Substitutions in a nanobody against a Paenibacillus response regulator

The target, a putative DNA-binding response regulator from Paenibacillus agaridevorans: MMEMKAYIDGHFRESLTLTELAKRLYISPGYFCSLFRQATGVNYLEYIASLRMDFAKRLLTEDPSRRINEVAELCGYQDLKYFRKLFKRHHGMTPMKLKEEAQGGSPA

The starting nanobody: DVQLVESGGGLVQAGGSLRVSCAASGRTLSINGMGWFRQAPGKEREFVAAISLVGGSTYYADSVKGRFTISRDSAKNTVYLQMNSLKPEDTAVYYCAAKKGFPGFPGSDEDEYDYWGQGTQVTVSS

Predicted structure:
């Protein structure tokens, strides 16, 4: 499971299906979900979402002029409303607020 | 099942720098966030900084932004707090904390953290 965690860390921006992840380990999708949660304390979808939200924050911090819809697309999200909801859940603030803080010369 | 050991505290002159570290051991795979808190004499423990161990996002209290940097060594389960431009009001016992569960922002509330170190003293002289 350590190797699968490392694989996800390197490929989280790609479309990662449960079937593909389980197939790499030669186990059933249900067993994969159980093992991943047991090892990491979270389900694999939440884990991937957190990596994507951290990447999104980095993109906005490094270049605050980027549009929020562009950042969402780079993180693998087509639904901007859903992206904003996830971002606020993971970071405690909206993407717009973080962008404003980075543009206002307020270092993170 | 998880143990945290702080090190690197000491005495430093105002304007100086100091780096404290926190080594995590035990069942660390389920640790998704780590942070630093501090407690000055006669004051409540306060949040200083946190880092997500899933994606590496960092978070800071307003009082330390621009002066302190939290980072990690992924090859070692070790988190660092680089403290620059130190002031006498930064004098405190610095505690390392870690949490399981939700991989987002680890939280600025000490009740969000599951494991605590013993603390390391940082003293900033004028």
């Amino acid at each position: 499971m350590m190797e699968m965690k490392a694989y996800i860390d390197g490929h989280f921006r790609e479309s990662l299906t449960l079937t593909e992840l389980a197939k790499r380990l030669y186990i059933s999708p249900g067993y994969f979900c159980s093992l991943f949660r047991q090892a990491t304390g979270v389900n694999y979808l939440e884990y991937i979402a957190s990596l994507r939200m951290d990447f999104a924050k980095r993109l906005l911090t490094e270049d605050p002029s980027r549009r929020i819809n562009e950042v969402a697309e780079l993180c693998g999200y087509q639904d901007l409303k859903y992206f904003r909801k996830l971002f606020k859940r993971h970071h405690g603030m909206t993407p717009m607020k973080l962008k404003e803080e980075a543009q206002g010369g307020s270092p993170a | 099942d998880v143990q945290l050991v702080e090190s690197g505290g000491g005495l430093v002159q105002a304007g100086g720098s100091l780096r404290v570290s926190c080594a995590a051991s035990g069942r660390t795979l389920s640790i998704n966030g780590m942070g630093w808190f501090r407690q000055a004499p006669g004051k409540e423990r306060e949040f200083v900084a946190a880092i997500s161990l899933v994606g590496g996002s960092t978070y800071y209290a307003d009082s330390v932004k621009g002066r302190f940097t939290i980072s990690r060594d992924s090859a070692k389960n070790t988190v660092y707090l680089q403290m620059n431009s130190l002031k006498p009001e930064d004098t405190a016992v610095y505690y390392c904390a870690a949490k399981k569960g939700f991989p987002g922002f680890p939280g600025s509330d000490e009740d969000e953290y599951d494991y605590w170190g013993q603390g390391t003293q940082v003293t900033v002289s004028s």

The site is mostly helical. The binder's CDR2 loop meets target Y47, L51, D54, K57 and H91, while CDR3 lies against target E46, S50 and R89 to H91. All structures and binding effects here are computed from modelled interfaces, and none is measured.

Numbering runs sequentially along each chain, without an antibody scheme. Each round alters the reference, meaning the best design so far, and residues are the binder's unless marked as the target's.

Q: V54 rests against target Y47 and L51, G55's backbone hydrogen-bonds to target D54, and K99 has no stable contact. What do V54I, G55V and K99L together do to predicted affinity?

A: They lower it, and the model cannot place the variant reliably. Valine may crowd the backbone bond at 55, but the effects cannot be separated.

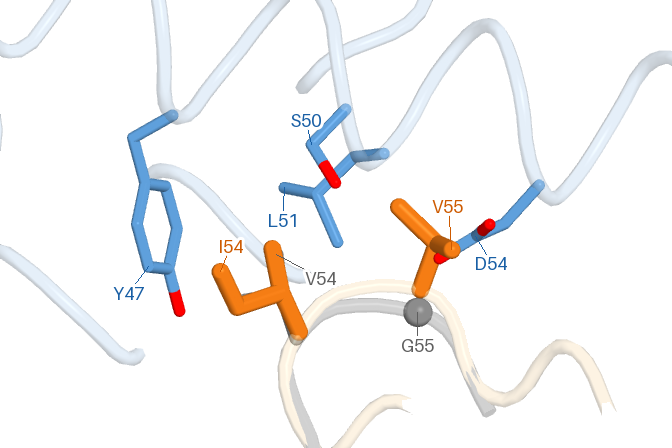
V54I and G55V overlaid on the earlier pose near target Y47, S50, L51 and D54, with old side chains gray, new ones orange and target residues blue. Throughout, dashed lines are the polar contacts of just the one model drawn; some don't hold up in repeat predictions, and the text doesn't count them.

Q: L29 contacts target M2, K5 and A39; Y59 hydrogen-bonds to target H91; F102 lies against target E46, R89 and H90. Would L29E, Y59T and F102R be expected to raise or lower binding?

A: Lower it, most likely, and no dependable pose emerges. Losing both aromatic rings near the target's histidines is a plausible cause, though no substitution is isolated.

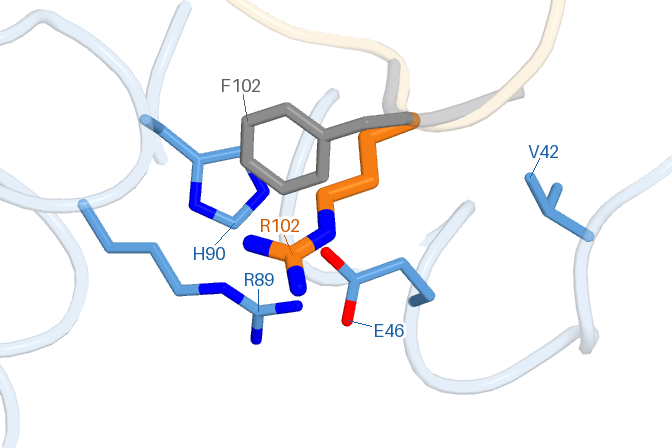
F102R overlaid on the earlier pose, with target V42, E46, R89 and H90.

Q: G104 only grazes target S50 and H90. Following G104S, how does the binder compare with the reference?

A: It is predicted to bind worse, and its placement becomes uncertain. Glycine can adopt backbone angles that other residues resist, which this stretch of CDR3 may need.

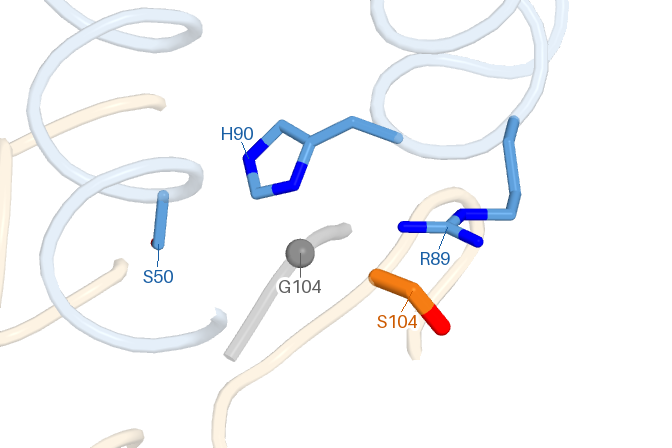
G104S with target S50, R89 and H90.

Q: L29, in CDR1, sits against target M2, K5 and A39. Is L29P likely to improve, impair or maintain binding?

A: It likely impairs it, leaving no trustworthy pose. Proline restricts the backbone and removes its amide hydrogen, so it may distort CDR1.

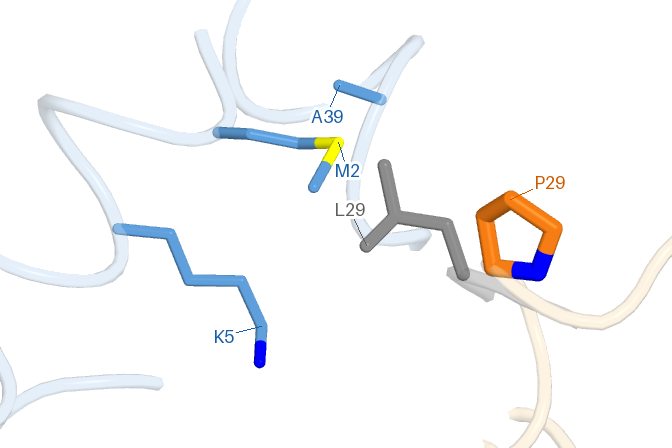
L29P with target M2, K5 and A39.

Q: S52 brushes target S50 and D54, V54 rests on target Y47 and L51, and T58's backbone hydrogen-bonds to target K57. Do S52N, V54I and T58E strengthen the modelled hold?

A: Yes, greatly, and this variant becomes the reference. N52 hydrogen-bonds to target S50 and D54, I54 adds target S50 to valine's contacts, and E58 keeps the backbone bond. Asparagine's longer reach, isoleucine's extra bulk and a negative charge near target K57 could all help, but their shares are unknown. V54I also appeared in the first round, so it is evidently tolerated in at least this company.

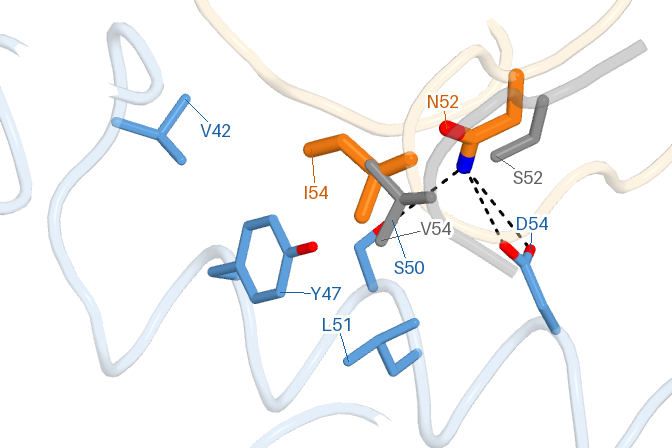
S52N and V54I with target V42, Y47, S50, L51 and D54.

Q: S57 nestles against target D54 and hydrogen-bonds to it. In which direction is S57N predicted to shift affinity?

A: Sharply downward, with no reliable pose. Asparagine can also donate hydrogen bonds, but it may be too large for the space that serine's hydroxyl occupies beside the carboxylate.

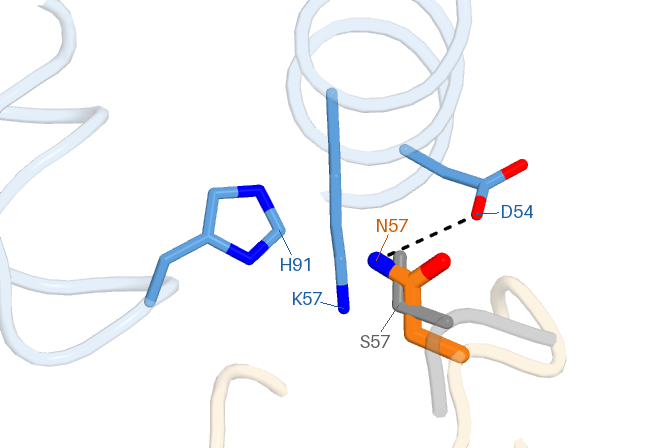
S57N with target D54, K57 and H91.

Q: G104 now makes only a glancing contact with target H90. What does G104Y do to predicted affinity?

A: It lowers it. Y104 hydrogen-bonds to target R89 and lies against target R89 and H90, and N32 gains a bond to the backbone of target T40. However, F102 leaves target R89 and P103 loses its backbone bond to target S50. As with serine, a side chain here seems to unsettle the loop.

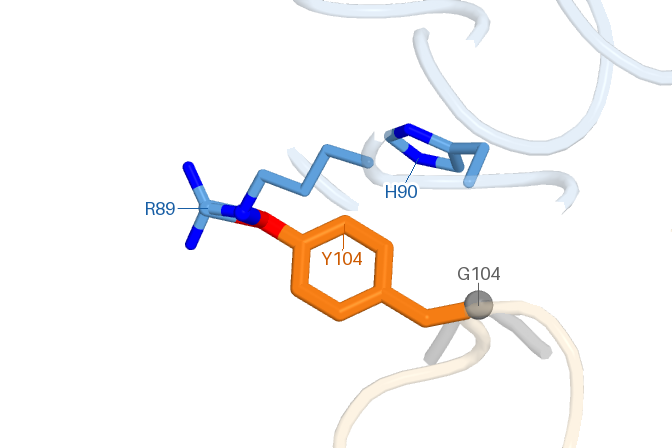
G104Y with target R89 and H90.

Q: F105 shares a backbone-to-backbone hydrogen bond with target H90 and leans on target H91. Would F105L be expected to raise or lower binding?

A: Lower it, most likely. The backbone bond survives, but the contact with target H91 goes. F102 trades target R89 and H90 for target E46, P103 leaves target V42, and N32 gains a bond to target T40's backbone. The ring may help hold its CDR3 neighbours in position.

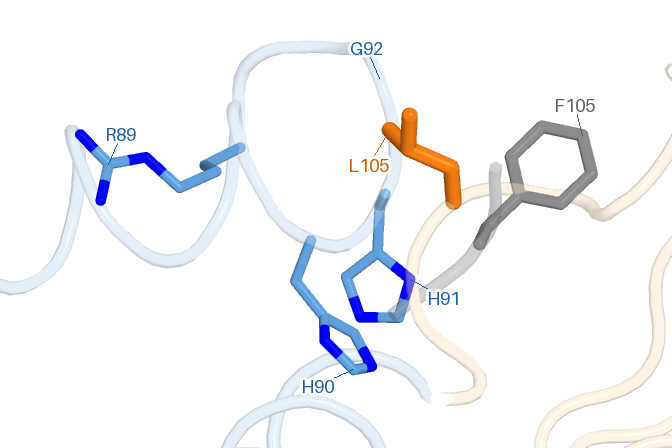
F105L with target R89, H90, H91 and G92.

Q: F102 lies against target R89 and H90. Following F102P, how does the binder compare with the reference?

A: It is predicted to bind worse. P102 makes no lasting contact, and P103 loses its backbone bond to target S50, although L29 reaches target T40 and N52 bonds to target H90. Proline probably cannot replace a broad ring that suits the flat faces of arginine and histidine.

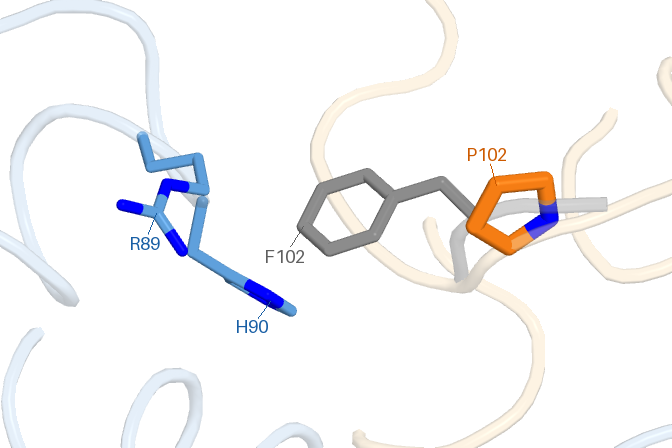
F102P with target R89 and H90.

Q: N32, in CDR1, just brushes target V42. Is N32Y likely to improve, impair or maintain binding?

A: It likely impairs it. Y32 rests on target G41 and V42 and hydrogen-bonds to their backbone, while L29 reaches target T40 and N52 bonds to target H90. Yet P103 loses its packing against target E46 and S50, suggesting that the new bulk displaces a more valuable contact.

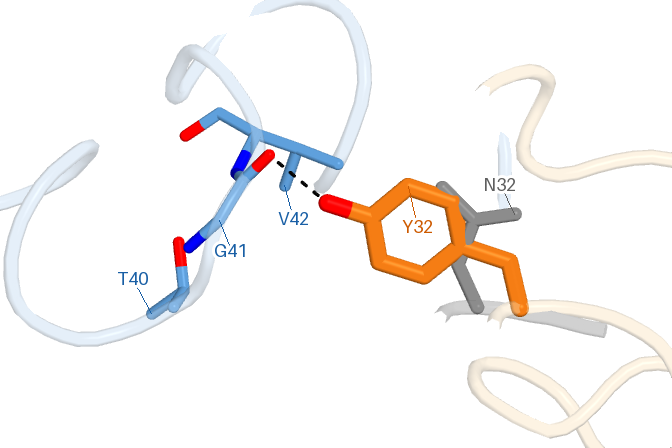
N32Y with target T40, G41 and V42.

Q: F105 bonds to target H90 through the backbone and touches target H91. Does F105K strengthen the modelled hold?

A: No, predicted binding weakens. K105 keeps both interactions, but F102 slips off target H90, as it does with leucine at 105. Touching target H91 is apparently insufficient, and the flat ring itself may be what supports the loop.

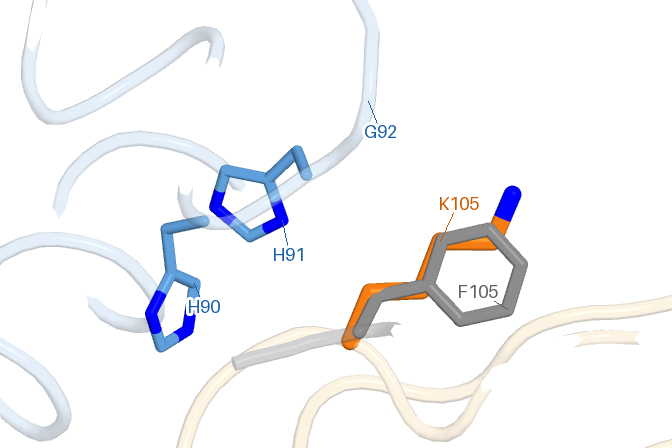
F105K with target H90, H91 and G92.

Q: E58 hydrogen-bonds to target K57 through its backbone. In which direction is E58Y predicted to shift affinity?

A: Steeply downward, and the model finds no convincing placement. A backbone bond alone does not explain this. Threonine and glutamate both permit a pose, so the bulky ring may be at fault, perhaps compounded by losing a negative charge near the target's lysine.

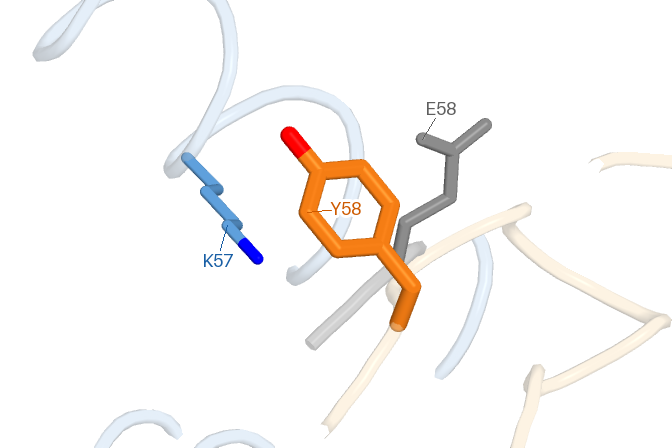
E58Y with target K57.

Q: E112, in CDR3, has no stable contact with the target. What does E112K do to predicted affinity?

A: It raises it, and the substitution joins the reference. K112 makes no stable contact either, so the contacts do not explain the gain. Reversing a charge in this acidic stretch might alter the loop's shape or its longer-range electrostatics.

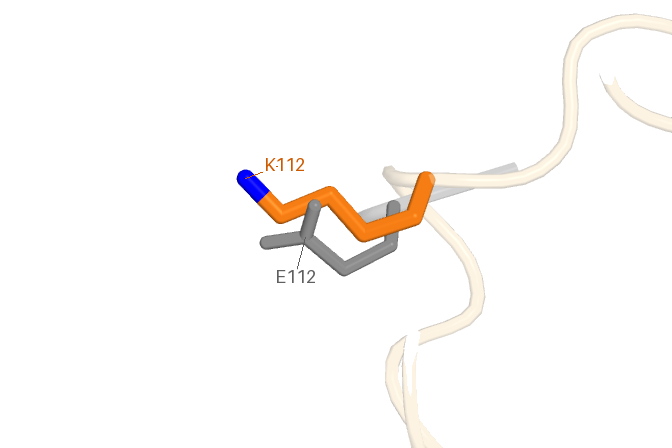
E112K, with no target residue near enough to draw.

Q: G55's backbone hydrogen-bonds to target D54. Would G55F be expected to raise or lower binding?

A: Lower it, most likely by a wide margin, with no credible pose. CDR2 runs close against the target helix here, probably leaving no room for a side chain. That would also fit the first round, which included G55V.

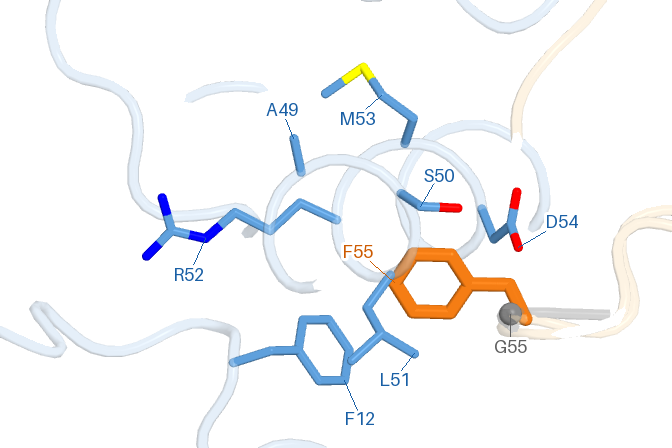
G55F overlaid on the earlier pose, with target residues including S50, L51 and D54.

Q: G56's backbone bonds to target D54. Y59 touches and hydrogen-bonds to target H91. P103 sits against target V42, E46 and S50, with a backbone bond to that serine. Following G56Y, Y59T and P103L, how does the binder compare with the reference?

A: It is predicted to bind far worse and cannot be placed with confidence. Added bulk at 56, a shorter reach at 59 or lost rigidity at 103 could each be responsible.

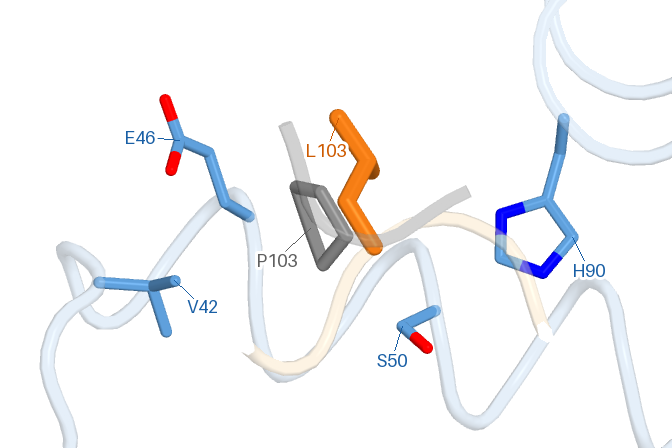
P103L with target V42, E46, S50 and H90.

Q: G55 bonds to target D54, P103 contacts target V42, E46 and S50, and G104 grazes target H90. Are G55V, P103K and G104N likely to improve, impair or maintain binding?

A: They likely impair it severely, and no settled pose appears. Both glycines have already proved sensitive when replaced alone, so this says little about lysine at 103.

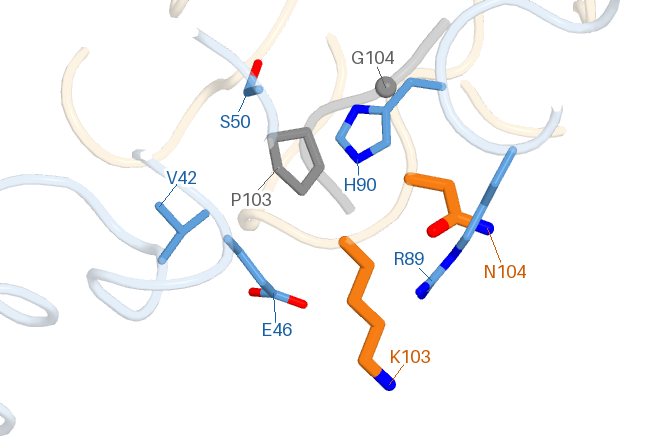
P103K and G104N overlaid on the earlier pose, with target V42, E46, S50, R89 and H90.

Q: G55 bonds to target D54, G104 skims target H90, and F105 engages target H90 and H91. Do G55V, G104N and F105W strengthen the modelled hold?

A: No, predicted binding is much weaker, and the pose is again unresolved. The two glycine substitutions recur from the previous round and may suffice to explain this, so tryptophan at 105 cannot be judged.

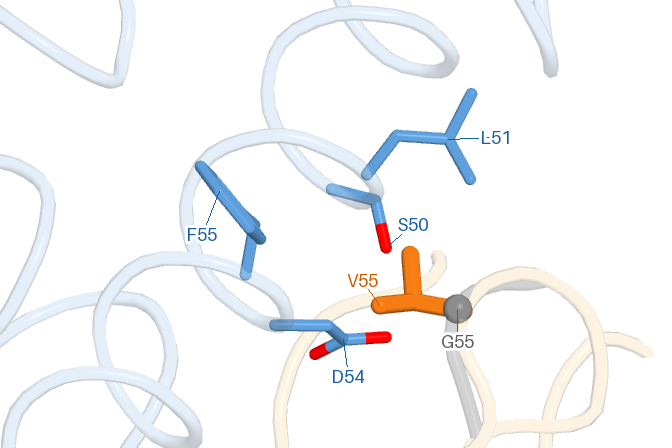
G55V overlaid on the earlier pose, with target S50, L51, D54 and F55.

Q: L29 by now only skims target Q38, A39, T40 and G41. In which direction is L29S predicted to shift affinity?

A: Upward, and the variant becomes the reference. S29 skims the same residues, so the contacts offer no explanation. A small polar side chain may suit this lightly engaged position better than leucine, without the backbone restriction of proline.

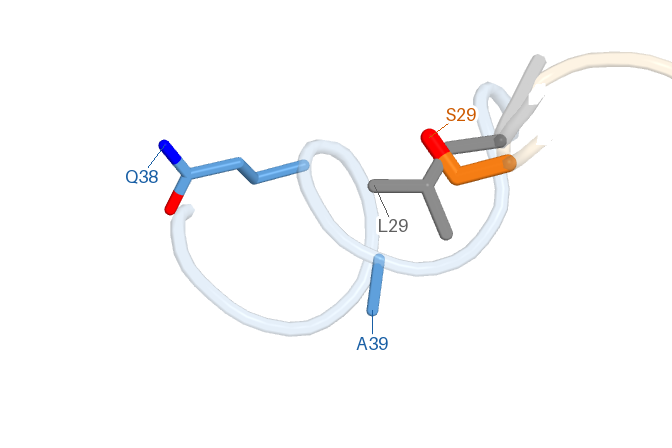
L29S with target Q38 and A39.

Q: G107, in CDR3, has no lasting target contact. What does G107N do to predicted affinity?

A: It lowers it, and the reference stands. N107 also stays clear of the target, but contacts shift elsewhere. N32 gains a hydrogen bond to target T40's backbone, and N52 and S57's backbone gain bonds to target D54. Meanwhile, K65 loses its salt bridge with target E101, and P103 leaves target V42 and E46. This glycine probably helps shape the loop.

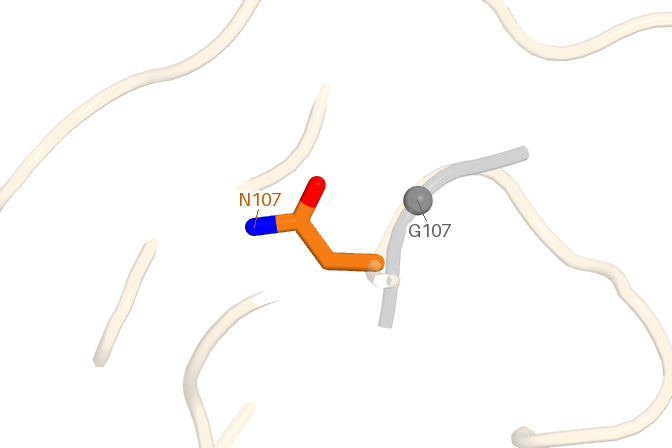
G107N, with the old binder overlaid on the new pose and no target residue near enough to draw.

The best design overall carries L29S, S52N, V54I, T58E and E112K: DVQLVESGGGLVQAGGSLRVSCAASGRTSSINGMGWFRQAPGKEREFVAAINLIGGSEYYADSVKGRFTISRDSAKNTVYLQMNSLKPEDTAVYYCAAKKGFPGFPGSDEDKYDYWGQGTQVTVSS

It is predicted to bind far better than the starting nanobody, with moderate confidence in the modelled interface.

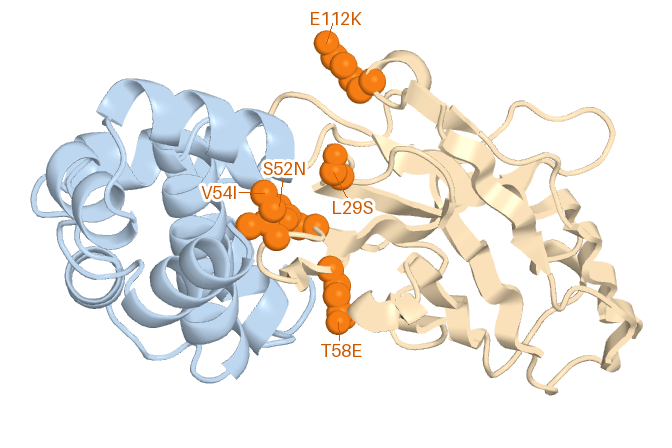
The whole final complex, with the target pale blue, the binder pale orange and side chains that differ from the start as orange spheres.

Q: What does this target want from a binder?

A: The predictions favor a compact CDR2 gathered around target D54, with backbone bonds from G55 and G56 and a small hydroxyl at S57. N52, I54 and E58 are favored as a set, supplying a hydrogen bond to target S50, hydrophobic bulk against target Y47 and L51, and an acidic residue whose backbone meets target K57. Y59 engages target H91, and framework K65 pairs with target E101.

In CDR3, they favor phenylalanine at 102 and 105 against target R89, H90 and H91, with P103 seated on target V42, E46 and S50, although that proline is never replaced alone. Serine at 29 and lysine at 112 help for reasons the contacts leave open.

They argue against replacing glycine at 55, 104 or 107, enlarging S57, or placing proline at 29 or tyrosine at 32 or 58. New contacts appear to be a poor trade when they dislodge F102 or P103.